# Fitting an antibody to a mannitol transporter protein

The surface this antibody covers takes in an acid-rich helix, a neighbouring strand, nearby loops and a lysine from another helix. It belongs to the PTS system mannitol-specific IIC component from Bacillota, shown here as what may be a single domain. Nothing was measured: every structure and outcome is a computer prediction.

Target: MKGKKIEKKISKIVVACDAGMGSSAMGASTLKNKLKQAGVDVEVVNTAIDQIPGDADLVITHESLAQRAKSHAPKAEHISIKNFIGSPVYDELVERLSK

Starting antibody Fv: VH: QVQLTESGPGLVAPSQSLSITCTVSGFSLTSSSVHWVRQPPGKGLEWLVVIESDGNTFYNSALKSRLSISKDNSKSQVFLKMNSLQTDDTAMYYCARLGSFDYWGQGTTLTVSS VL: DIELTQSPATLSVTPGDSVSLSCRASQSIHIALHWYQQKSHESPRLLIKYASTLASGIPSRFSGSGSGTDFTLSINSVETEDFGMYFCQQGFDYPFTFGGGTKLEIK

Computed backbone of the complex, before any changes:
Amino acid sequence: MKGKKIEKKISKIVVACDAGMGSSAMGASTLKNKLKQAGVDVEVVNTAIDQIPGDADLVITHESLAQRAKSHAPKAEHISIKNFIGSPVYDELVERLSK
Amino acid sequence: QVQLTESGPGLVAPSQSLSITCTVSGFSLTSSSVHWVRQPPGKGLEWLVVIESDGNTFYNSALKSRLSISKDNSKSQVFLKMNSLQTDDTAMYYCARLGSFDYWGQGTTLTVSS
Amino acid sequence: DIELTQSPATLSVTPGDSVSLSCRASQSIHIALHWYQQKSHESPRLLIKYASTLASGIPSRFSGSGSGTDFTLSINSVETEDFGMYFCQQGFDYPFTFGGGTKLEIK
């Protein structure tokens, strides 16, 4: 029953914030560089919440924006973090997506 | 095969400094993070610090003023230093790979005794 | 800091029993929860990563479940080599933290 047990393939990760948040762009750059170093072929983009693309597979946001992000991208997996700088989320995702 | 091995001084007097080395094999320090974790005798586990594959470091804030971590990628070694040792720093010190700690060293015992 | 609360502190069972160990996080940690076994005088051993993924070489009688704040490690039909300490650890935010542990002991 592969369809019931297939984990969603992650092809596009979005690091999303509200206006004026440069730290999310730095977070996106950090994740992109770490994935590249690990040879993981996943697209990473940084957008505002209301611009999250419809094909986003995973969305990383600040916890204060979690409900808005889930409303804009209800089918994506959501990870809501406290800080874009100094978060373990980037290494954990690289480890999770490496094979 | 992945292996981590800690080496350290064993016994240290209070107020002195600790230096421990984690030597790794079977993986590259440029592709994996290494963490230090300690365990006082008969007690639980305490995370100390990480050095990530890109060289970024993050410290347990309770200990940050006394800790430093570095690595030599070409020698496959990670170094932990801790200053101003006290008797309650007595513990087993482990290095472990990745945020899931999928491989651990056997640990090295530090005793701080006056 | 994210606090992890493990319960029970001690679980006394007979080999062949099935058991569940609880780990609760003080805030959502998504699926960034890992489980370890530690036997006397040994290093911890990874059992389950990311809440539910069985680590390499770990018997299928071990399983993990949960997300957010409530996580469970299950052992189906405990064997004699399973007795020891079990710890959970969160990898969601620095500093990484461990639960206080559950001792699995023979009844």

H: and L: mark the antibody's heavy and light chains, and unprefixed residues are the target's. Numbering runs sequentially along each chain. Each step mutates the working design, the best so far.

## The helix face and its rim

Q: Step 1 changes L:Tyr50 to Leu and L:Phe96 to Trp. The tyrosine lies against Glu92, Glu95 and Arg96, hydrogen-bonding to both glutamates, while the phenylalanine rests on Pro88. True or false: predicted binding weakens.

A: True, and greatly, so both are discarded. No reliable pose emerges. Leucine cannot make the tyrosine's side-chain hydrogen bonds, and tryptophan may crowd Pro88.

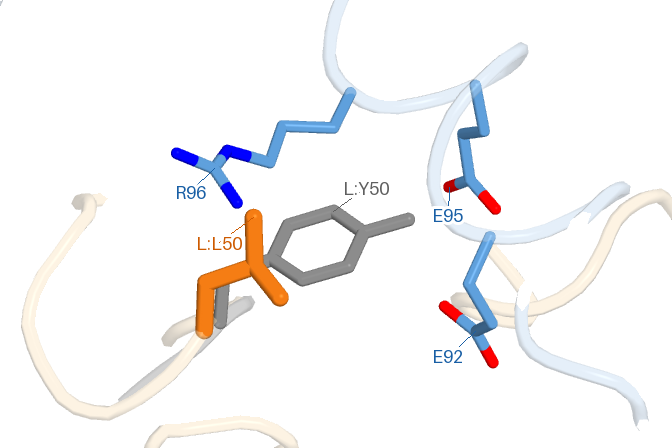
L:Tyr50 to Leu, overlaid on the earlier pose near Glu92, Glu95 and Arg96, with the old side chain gray, the new one orange and target residues blue. In every panel, a dashed line is a polar contact in that particular model; the description keeps to bonds found in a majority of the models.

Q: Step 2 changes H:Ser100 to Asn, L:Ile31 to Gln and L:Tyr94 to Leu. The serine hydrogen-bonds to Glu95, the isoleucine leans on Arg96, and the tyrosine covers Gly86 and Pro88. Would I regret ordering this?

A: Probably; predicted binding is far worse. The antibody has no dependable placement, so the cause is uncertain, though leucine lacks a flat ring to lay against proline.

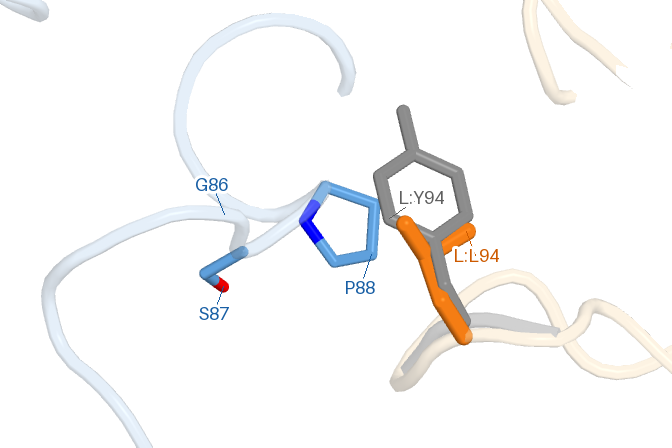
L:Tyr94 to Leu, overlaid on the earlier pose near Gly86, Ser87 and Pro88.

Q: Step 3 changes H:Asp54 to Pro, L:Ile31 to Leu and L:Asp93 to Thr. H:Asp54 forms a salt bridge with Lys34, L:Ile31 meets Arg96, and L:Asp93 grazes Lys82 and Pro88. How does this look for binding?

A: Poor; predicted binding deteriorates sharply, and the starting design stays. The pose is unresolved. Removing two acids near target lysines may hurt, as may stiffening a loop with proline.

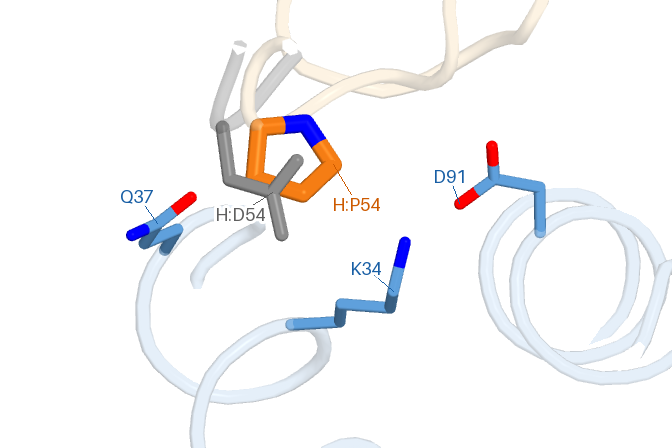
H:Asp54 to Pro, with Lys34, Gln37 and Asp91.

## The strand and the flanking charges

Q: Step 4 changes H:Glu52 to Lys and L:Phe92 to Leu. The glutamate pairs with Lys34 but sits against the like-charged Asp91, and the phenylalanine covers Ile79 and Ile81. Assess whether this damages binding.

A: It doesn't; predicted binding improves, and this becomes the working design. H:Lys52 bridges to Asp91, plausibly turning repulsion into attraction. L:Leu92 only brushes Ile79, Ser80 and Pro88, while L:His30 gains a hydrogen bond to Ser80. Either mutation could be responsible.

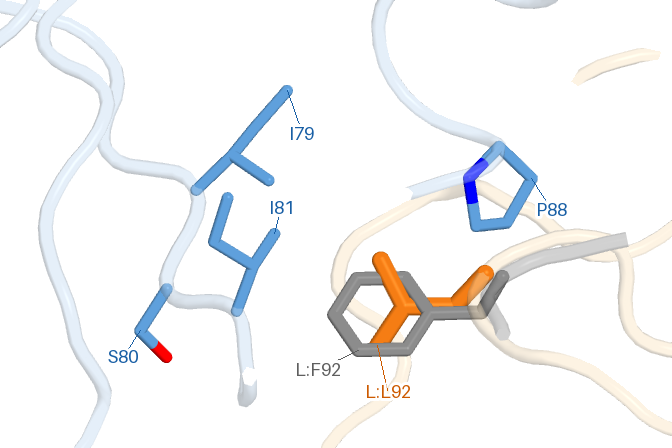
L:Phe92 to Leu, with Ile79, Ser80, Ile81 and Pro88.

Q: Step 5 changes H:Lys52 to Glu, L:Gln27 to Arg and L:Asp93 to Tyr. H:Lys52 pairs with Asp91, L:Asp93 now pairs with Lys82, and L:Gln27 skims Glu63 and Lys82. True or false: predicted binding weakens.

A: True, by a wide margin, so none is kept. H:Glu52 regains Lys34 as a partner and Asp91 as a neighbour. L:Arg27 bridges to Glu63 but approaches Lys82, and L:Tyr93 packs against Ile81 and Lys82. Replacing attraction to Lys82 with repulsion may be the cost.

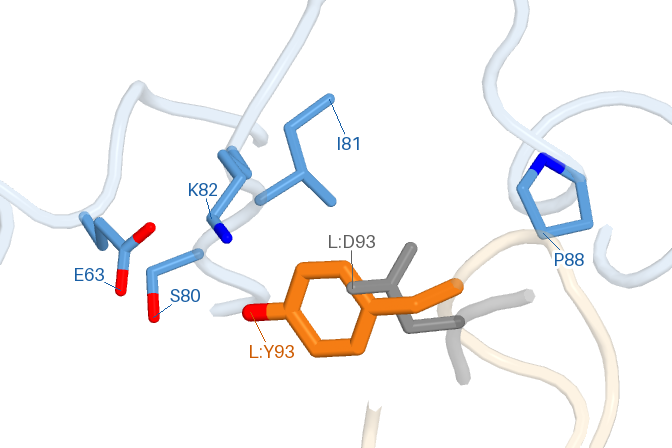
L:Asp93 to Tyr, with Glu63, Ile81 and Lys82.

Q: Step 6 changes L:Ile31 to Leu, L:Gly91 to His and L:Tyr94 to Trp. The isoleucine contacts Arg96, the glycine lies just within reach of Pro88 and Glu92, and the tyrosine rests on Pro88. Would I regret ordering this?

A: Probably; expected binding drops steeply. No convincing complex forms, perhaps because two enlarged side chains compete for room near Pro88.

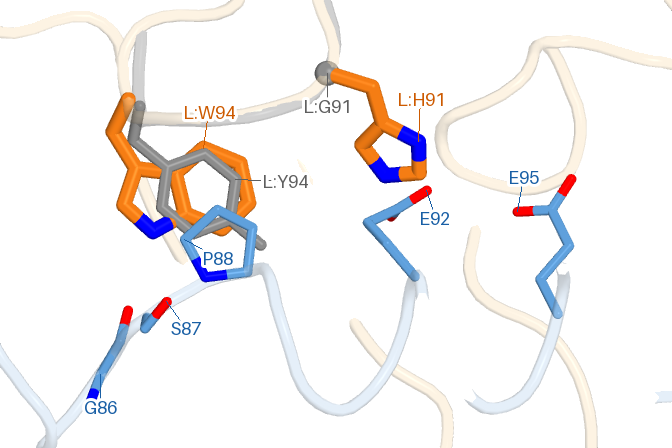
L:Tyr94 to Trp and L:Gly91 to His, overlaid on the earlier pose near Pro88 and Glu92.

Q: Step 7 changes L:Ile31 to Gln and L:Leu92 to Tyr. The isoleucine leans on Arg96, and the leucine brushes Ile79, Ser80 and Pro88. How does this look?

A: Poor; modelled binding is much worse, and the step 4 design stays. L:Tyr92 hydrogen-bonds to the Ser80 backbone and packs against Ser80 and Val89, while L:Gln31 only skims Glu77 and Arg96. Lost packing on Arg96 may matter, but the contacts hardly explain so large a fall.

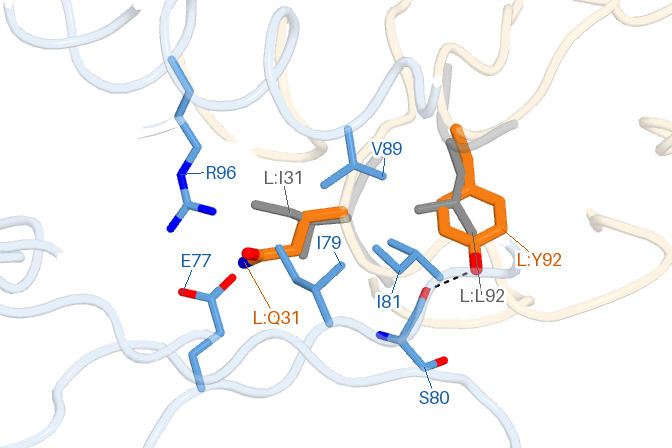
L:Leu92 to Tyr and L:Ile31 to Gln, with Glu77, Ser80, Val89 and Arg96.

## The heavy-chain loops and their neighbours

Q: Step 8 changes H:Lys52 to Glu, H:Gly99 to Val and H:Phe101 to Leu. The lysine pairs with Asp91, the glycine's backbone hydrogen-bonds to Glu95, and the phenylalanine has no lasting target contact. Assess whether this damages binding.

A: It doesn't; predicted binding improves, and all three carry forward. H:Val99 keeps the backbone bond and adds packing against Asp91, plausibly filling empty space. H:Leu101 stays off the target, and L:His30 shifts its hydrogen bonding from His78 and Ser80 to Glu77. H:Glu52 again pairs with Lys34 close to Asp91. It also featured in step 5, so it alone does not decide the outcome.

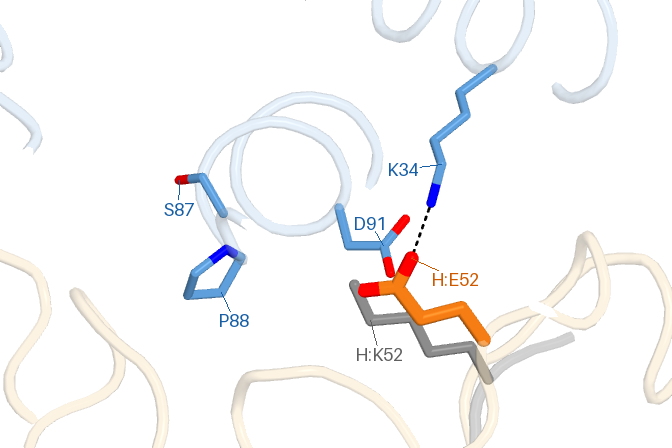
H:Lys52 to Glu, with Lys34 and Asp91.

Q: Step 9 changes H:Ser33 to Gln, H:Ser100 to Tyr and L:Leu92 to Gly. H:Ser33 grazes Asp91, H:Ser100 bonds to Glu95 through both backbone and side chain, and L:Leu92 lightly meets the strand and Pro88. True or false: predicted binding weakens.

A: True, severely, and the mutations are dropped. The model finds no trustworthy pose. Tyrosine may be too long to reproduce serine's close hold on Glu95.

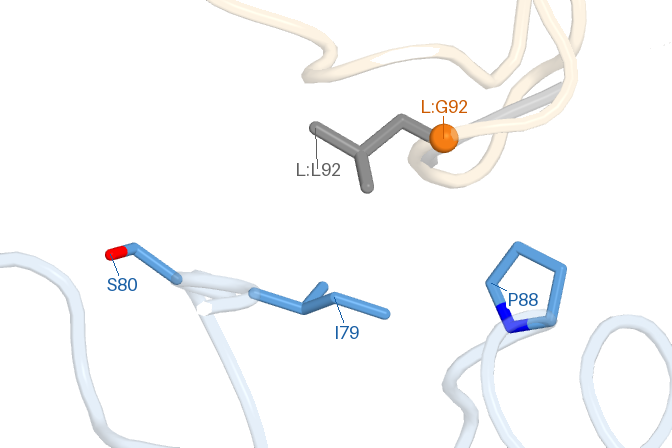
L:Leu92 to Gly, overlaid on the earlier pose near Ile79, Ser80 and Pro88.

Q: Step 10 changes H:Ser32 to Ala, H:Phe58 to Ala and L:Ala32 to Ser. H:Ser32 makes no steady target contact, H:Phe58 rests on Gly86, and L:Ala32 just reaches Glu92. Would I regret ordering this?

A: No, predicted binding improves, giving a new working design. L:Ser32 hydrogen-bonds to Glu92, while neither alanine holds the target. That bond is a plausible source of the gain, which comes despite lost packing on Gly86 and H:Asp102 moving near the like-charged Glu95.

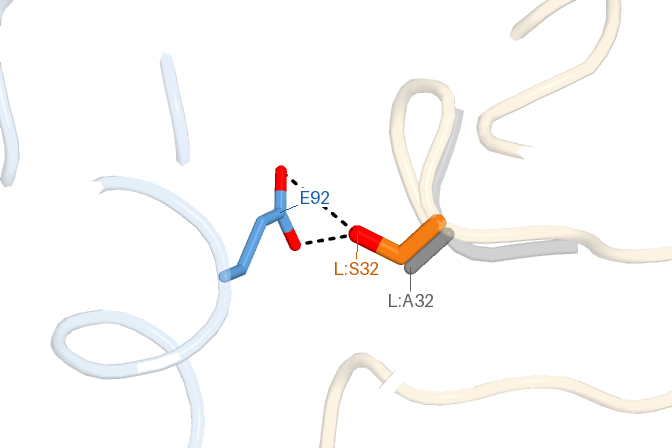
L:Ala32 to Ser, with Glu92.

## Around Pro88

Q: Step 11 changes L:Gly91 to Ser, L:Leu92 to Ile and L:Phe96 to Tyr. The glycine grazes Pro88, the leucine brushes the strand and loop, and the phenylalanine rests on Pro88. How does this look?

A: Poor; predicted binding declines, so these are set aside. L:Tyr96 still covers Pro88, L:Ser91 skims Pro88 and Glu92, L:Ile92 packs against Val89, and H:Asp54 bridges to Lys34. These contacts give no clear reason for the decline.

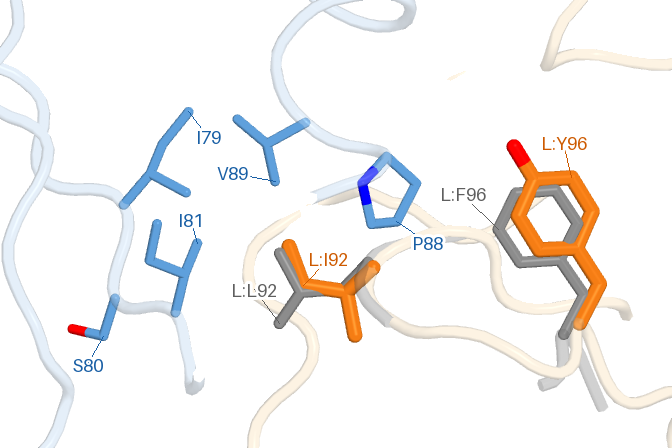
L:Leu92 to Ile and L:Phe96 to Tyr, with Ile79, Pro88 and Val89.

Q: Step 12 changes H:Leu98 to Phe, L:Asp93 to Arg and L:Tyr94 to Lys. The leucine packs against Glu95, the aspartate grazes Lys82 and Pro88, and the tyrosine covers Pro88. Assess whether this damages binding.

A: It does; predicted binding suffers badly. The antibody adopts a different pose, with H:Phe98 against Asp91, Glu92 and Glu95 and both new basic residues off the target. Losing a ring on Pro88 and adding positive charge near Lys82 may drive the move.

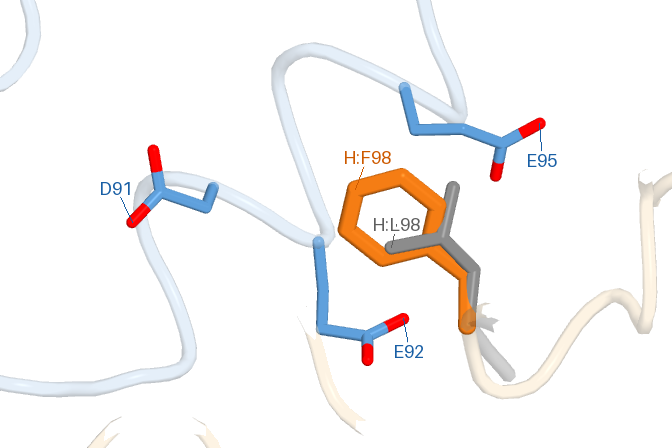
H:Leu98 to Phe, with the old binder laid onto the new pose, near Asp91, Glu92 and Glu95.

Q: Step 13 changes L:Gln27 to Thr, L:Ser32 to Pro and L:Leu92 to Asn. The glutamine skims Glu63 and Lys82, the serine hydrogen-bonds to Glu92, and the leucine brushes the strand and loop. True or false: predicted binding weakens.

A: True, considerably, and the step 10 design stays. L:Thr27 and L:Pro32 make no steady contact, and L:Asn92 only grazes Pro88 and Glu92. H:Ser100 loses its backbone bond to Glu95 and L:Tyr50 its packing on Arg96, suggesting a looser hold on the helix.

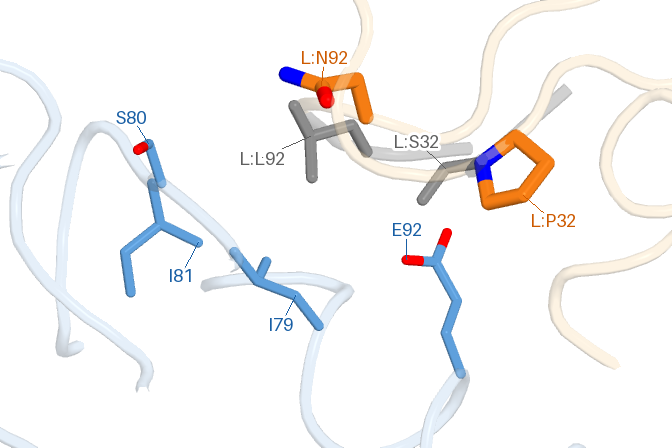
L:Leu92 to Asn and L:Ser32 to Pro, with Ile79, Ser80, Ile81 and Glu92.

Q: Step 14 changes L:Tyr50 to Asn, L:Tyr94 to Leu and L:Phe96 to Tyr. L:Tyr50 spans Glu92, Glu95 and Arg96, bonding to Glu95, and the other two rings meet Pro88. Would I regret ordering this?

A: Probably; computed binding is far worse. No pose can be trusted. Removing a ring from both the helix and the proline likely sacrifices too much packing.

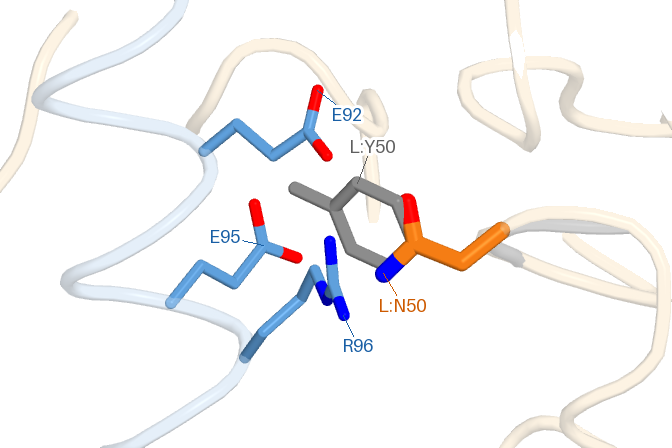
L:Tyr50 to Asn, overlaid on the earlier pose near Glu92, Glu95 and Arg96.

Q: Step 15 changes L:Gly91 to Pro, L:Tyr94 to Phe and L:Phe96 to Met. The glycine grazes Pro88, and both rings pack against it. How does this look?

A: Poor; predicted binding falls heavily, with no settled placement. Tyrosine to phenylalanine is conservative, but proline may distort the loop while methionine removes a flat surface.

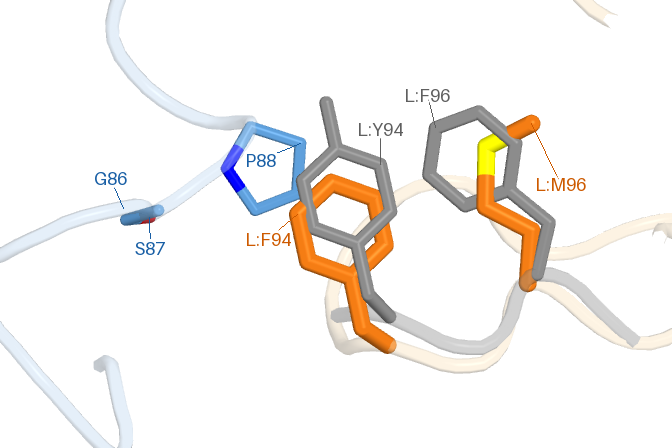
L:Tyr94 to Phe and L:Phe96 to Met, overlaid on the earlier pose near Gly86, Ser87 and Pro88.

## Beside Glu92 and Glu95

Q: Step 16 changes H:Asp54 to Tyr and L:Tyr50 to Lys. The aspartate now only grazes Lys34, while the tyrosine lies across Glu92, Glu95 and Arg96 and bonds to Glu95. Assess whether this damages binding.

A: It does; expected binding is much poorer, and the pair is rejected. The pose is unreliable. Lysine might seem suited to two glutamates, but it lacks the ring's broad surface and could be repelled by Arg96.

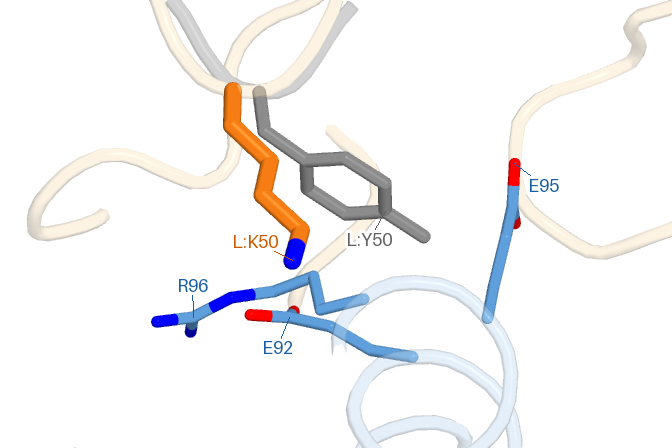
L:Tyr50 to Lys, overlaid on the earlier pose near Glu92, Glu95 and Arg96.

Q: Step 17 changes L:Ser32 to Ala and L:Lys49 to Gln. The serine hydrogen-bonds to Glu92, and the lysine, a framework residue, just reaches Glu95. True or false: predicted binding weakens.

A: True, greatly, so neither is kept. L:Ala32 merely grazes Glu92 and L:Gln49 skims Lys99. Although L:His30 and L:Tyr50 gain bonds to the target's backbone, losing a hydroxyl and a positive charge beside the glutamates probably costs more.

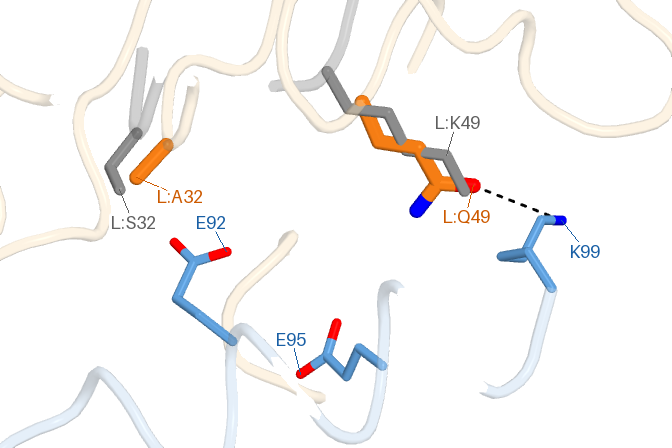
L:Lys49 to Gln and L:Ser32 to Ala, with Glu92, Glu95 and Lys99.

## What the target wants

The best design comes from step 10, with a confidently modelled interface and far better predicted binding than the start. It carries H:Ser32 to Ala, H:Phe58 to Ala, H:Gly99 to Val, H:Phe101 to Leu, L:Ala32 to Ser and L:Phe92 to Leu.

Final design: VH: QVQLTESGPGLVAPSQSLSITCTVSGFSLTSASVHWVRQPPGKGLEWLVVIESDGNTAYNSALKSRLSISKDNSKSQVFLKMNSLQTDDTAMYYCARLVSLDYWGQGTTLTVSS VL: DIELTQSPATLSVTPGDSVSLSCRASQSIHISLHWYQQKSHESPRLLIKYASTLASGIPSRFSGSGSGTDFTLSINSVETEDFGMYFCQQGLDYPFTFGGGTKLEIK

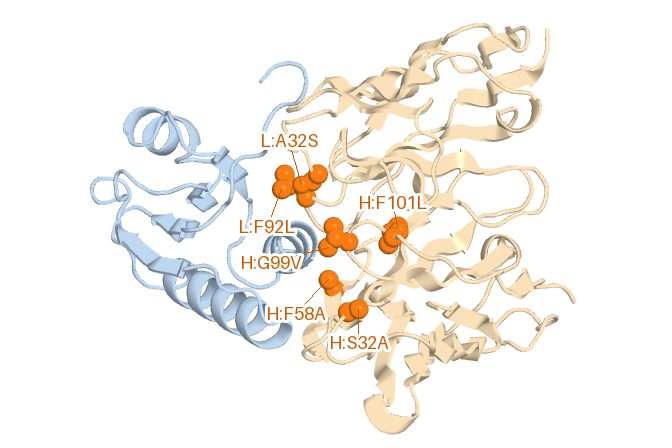
The whole final complex, with the target pale blue, the binder pale orange and side chains that differ from the start as orange spheres.

Because mutations come in groups, each position's role is an inference. On the acidic helix, the predictions favor hydroxyls and close nonpolar packing: L:Tyr50 across Glu92, Glu95 and Arg96, L:Ser32 bonding to Glu92, H:Ser100 bonding to Glu95, and H:Leu98 and H:Val99 alongside. At Pro88 they favor the rings of L:Tyr94 and L:Phe96, with L:Gly91 left small. On the strand, L:His30 holds Glu77, His78 and Ile79, and leucine is preferred at L:92 despite its light touch. H:52 accepts either charge, pairing with Lys34 as glutamate or Asp91 as lysine.

The predictions argue against replacing L:Tyr50, L:Tyr94, L:Phe96 or L:Ile31, enlarging H:Ser100, putting proline into the contact loops, or bringing positive charge near Lys82.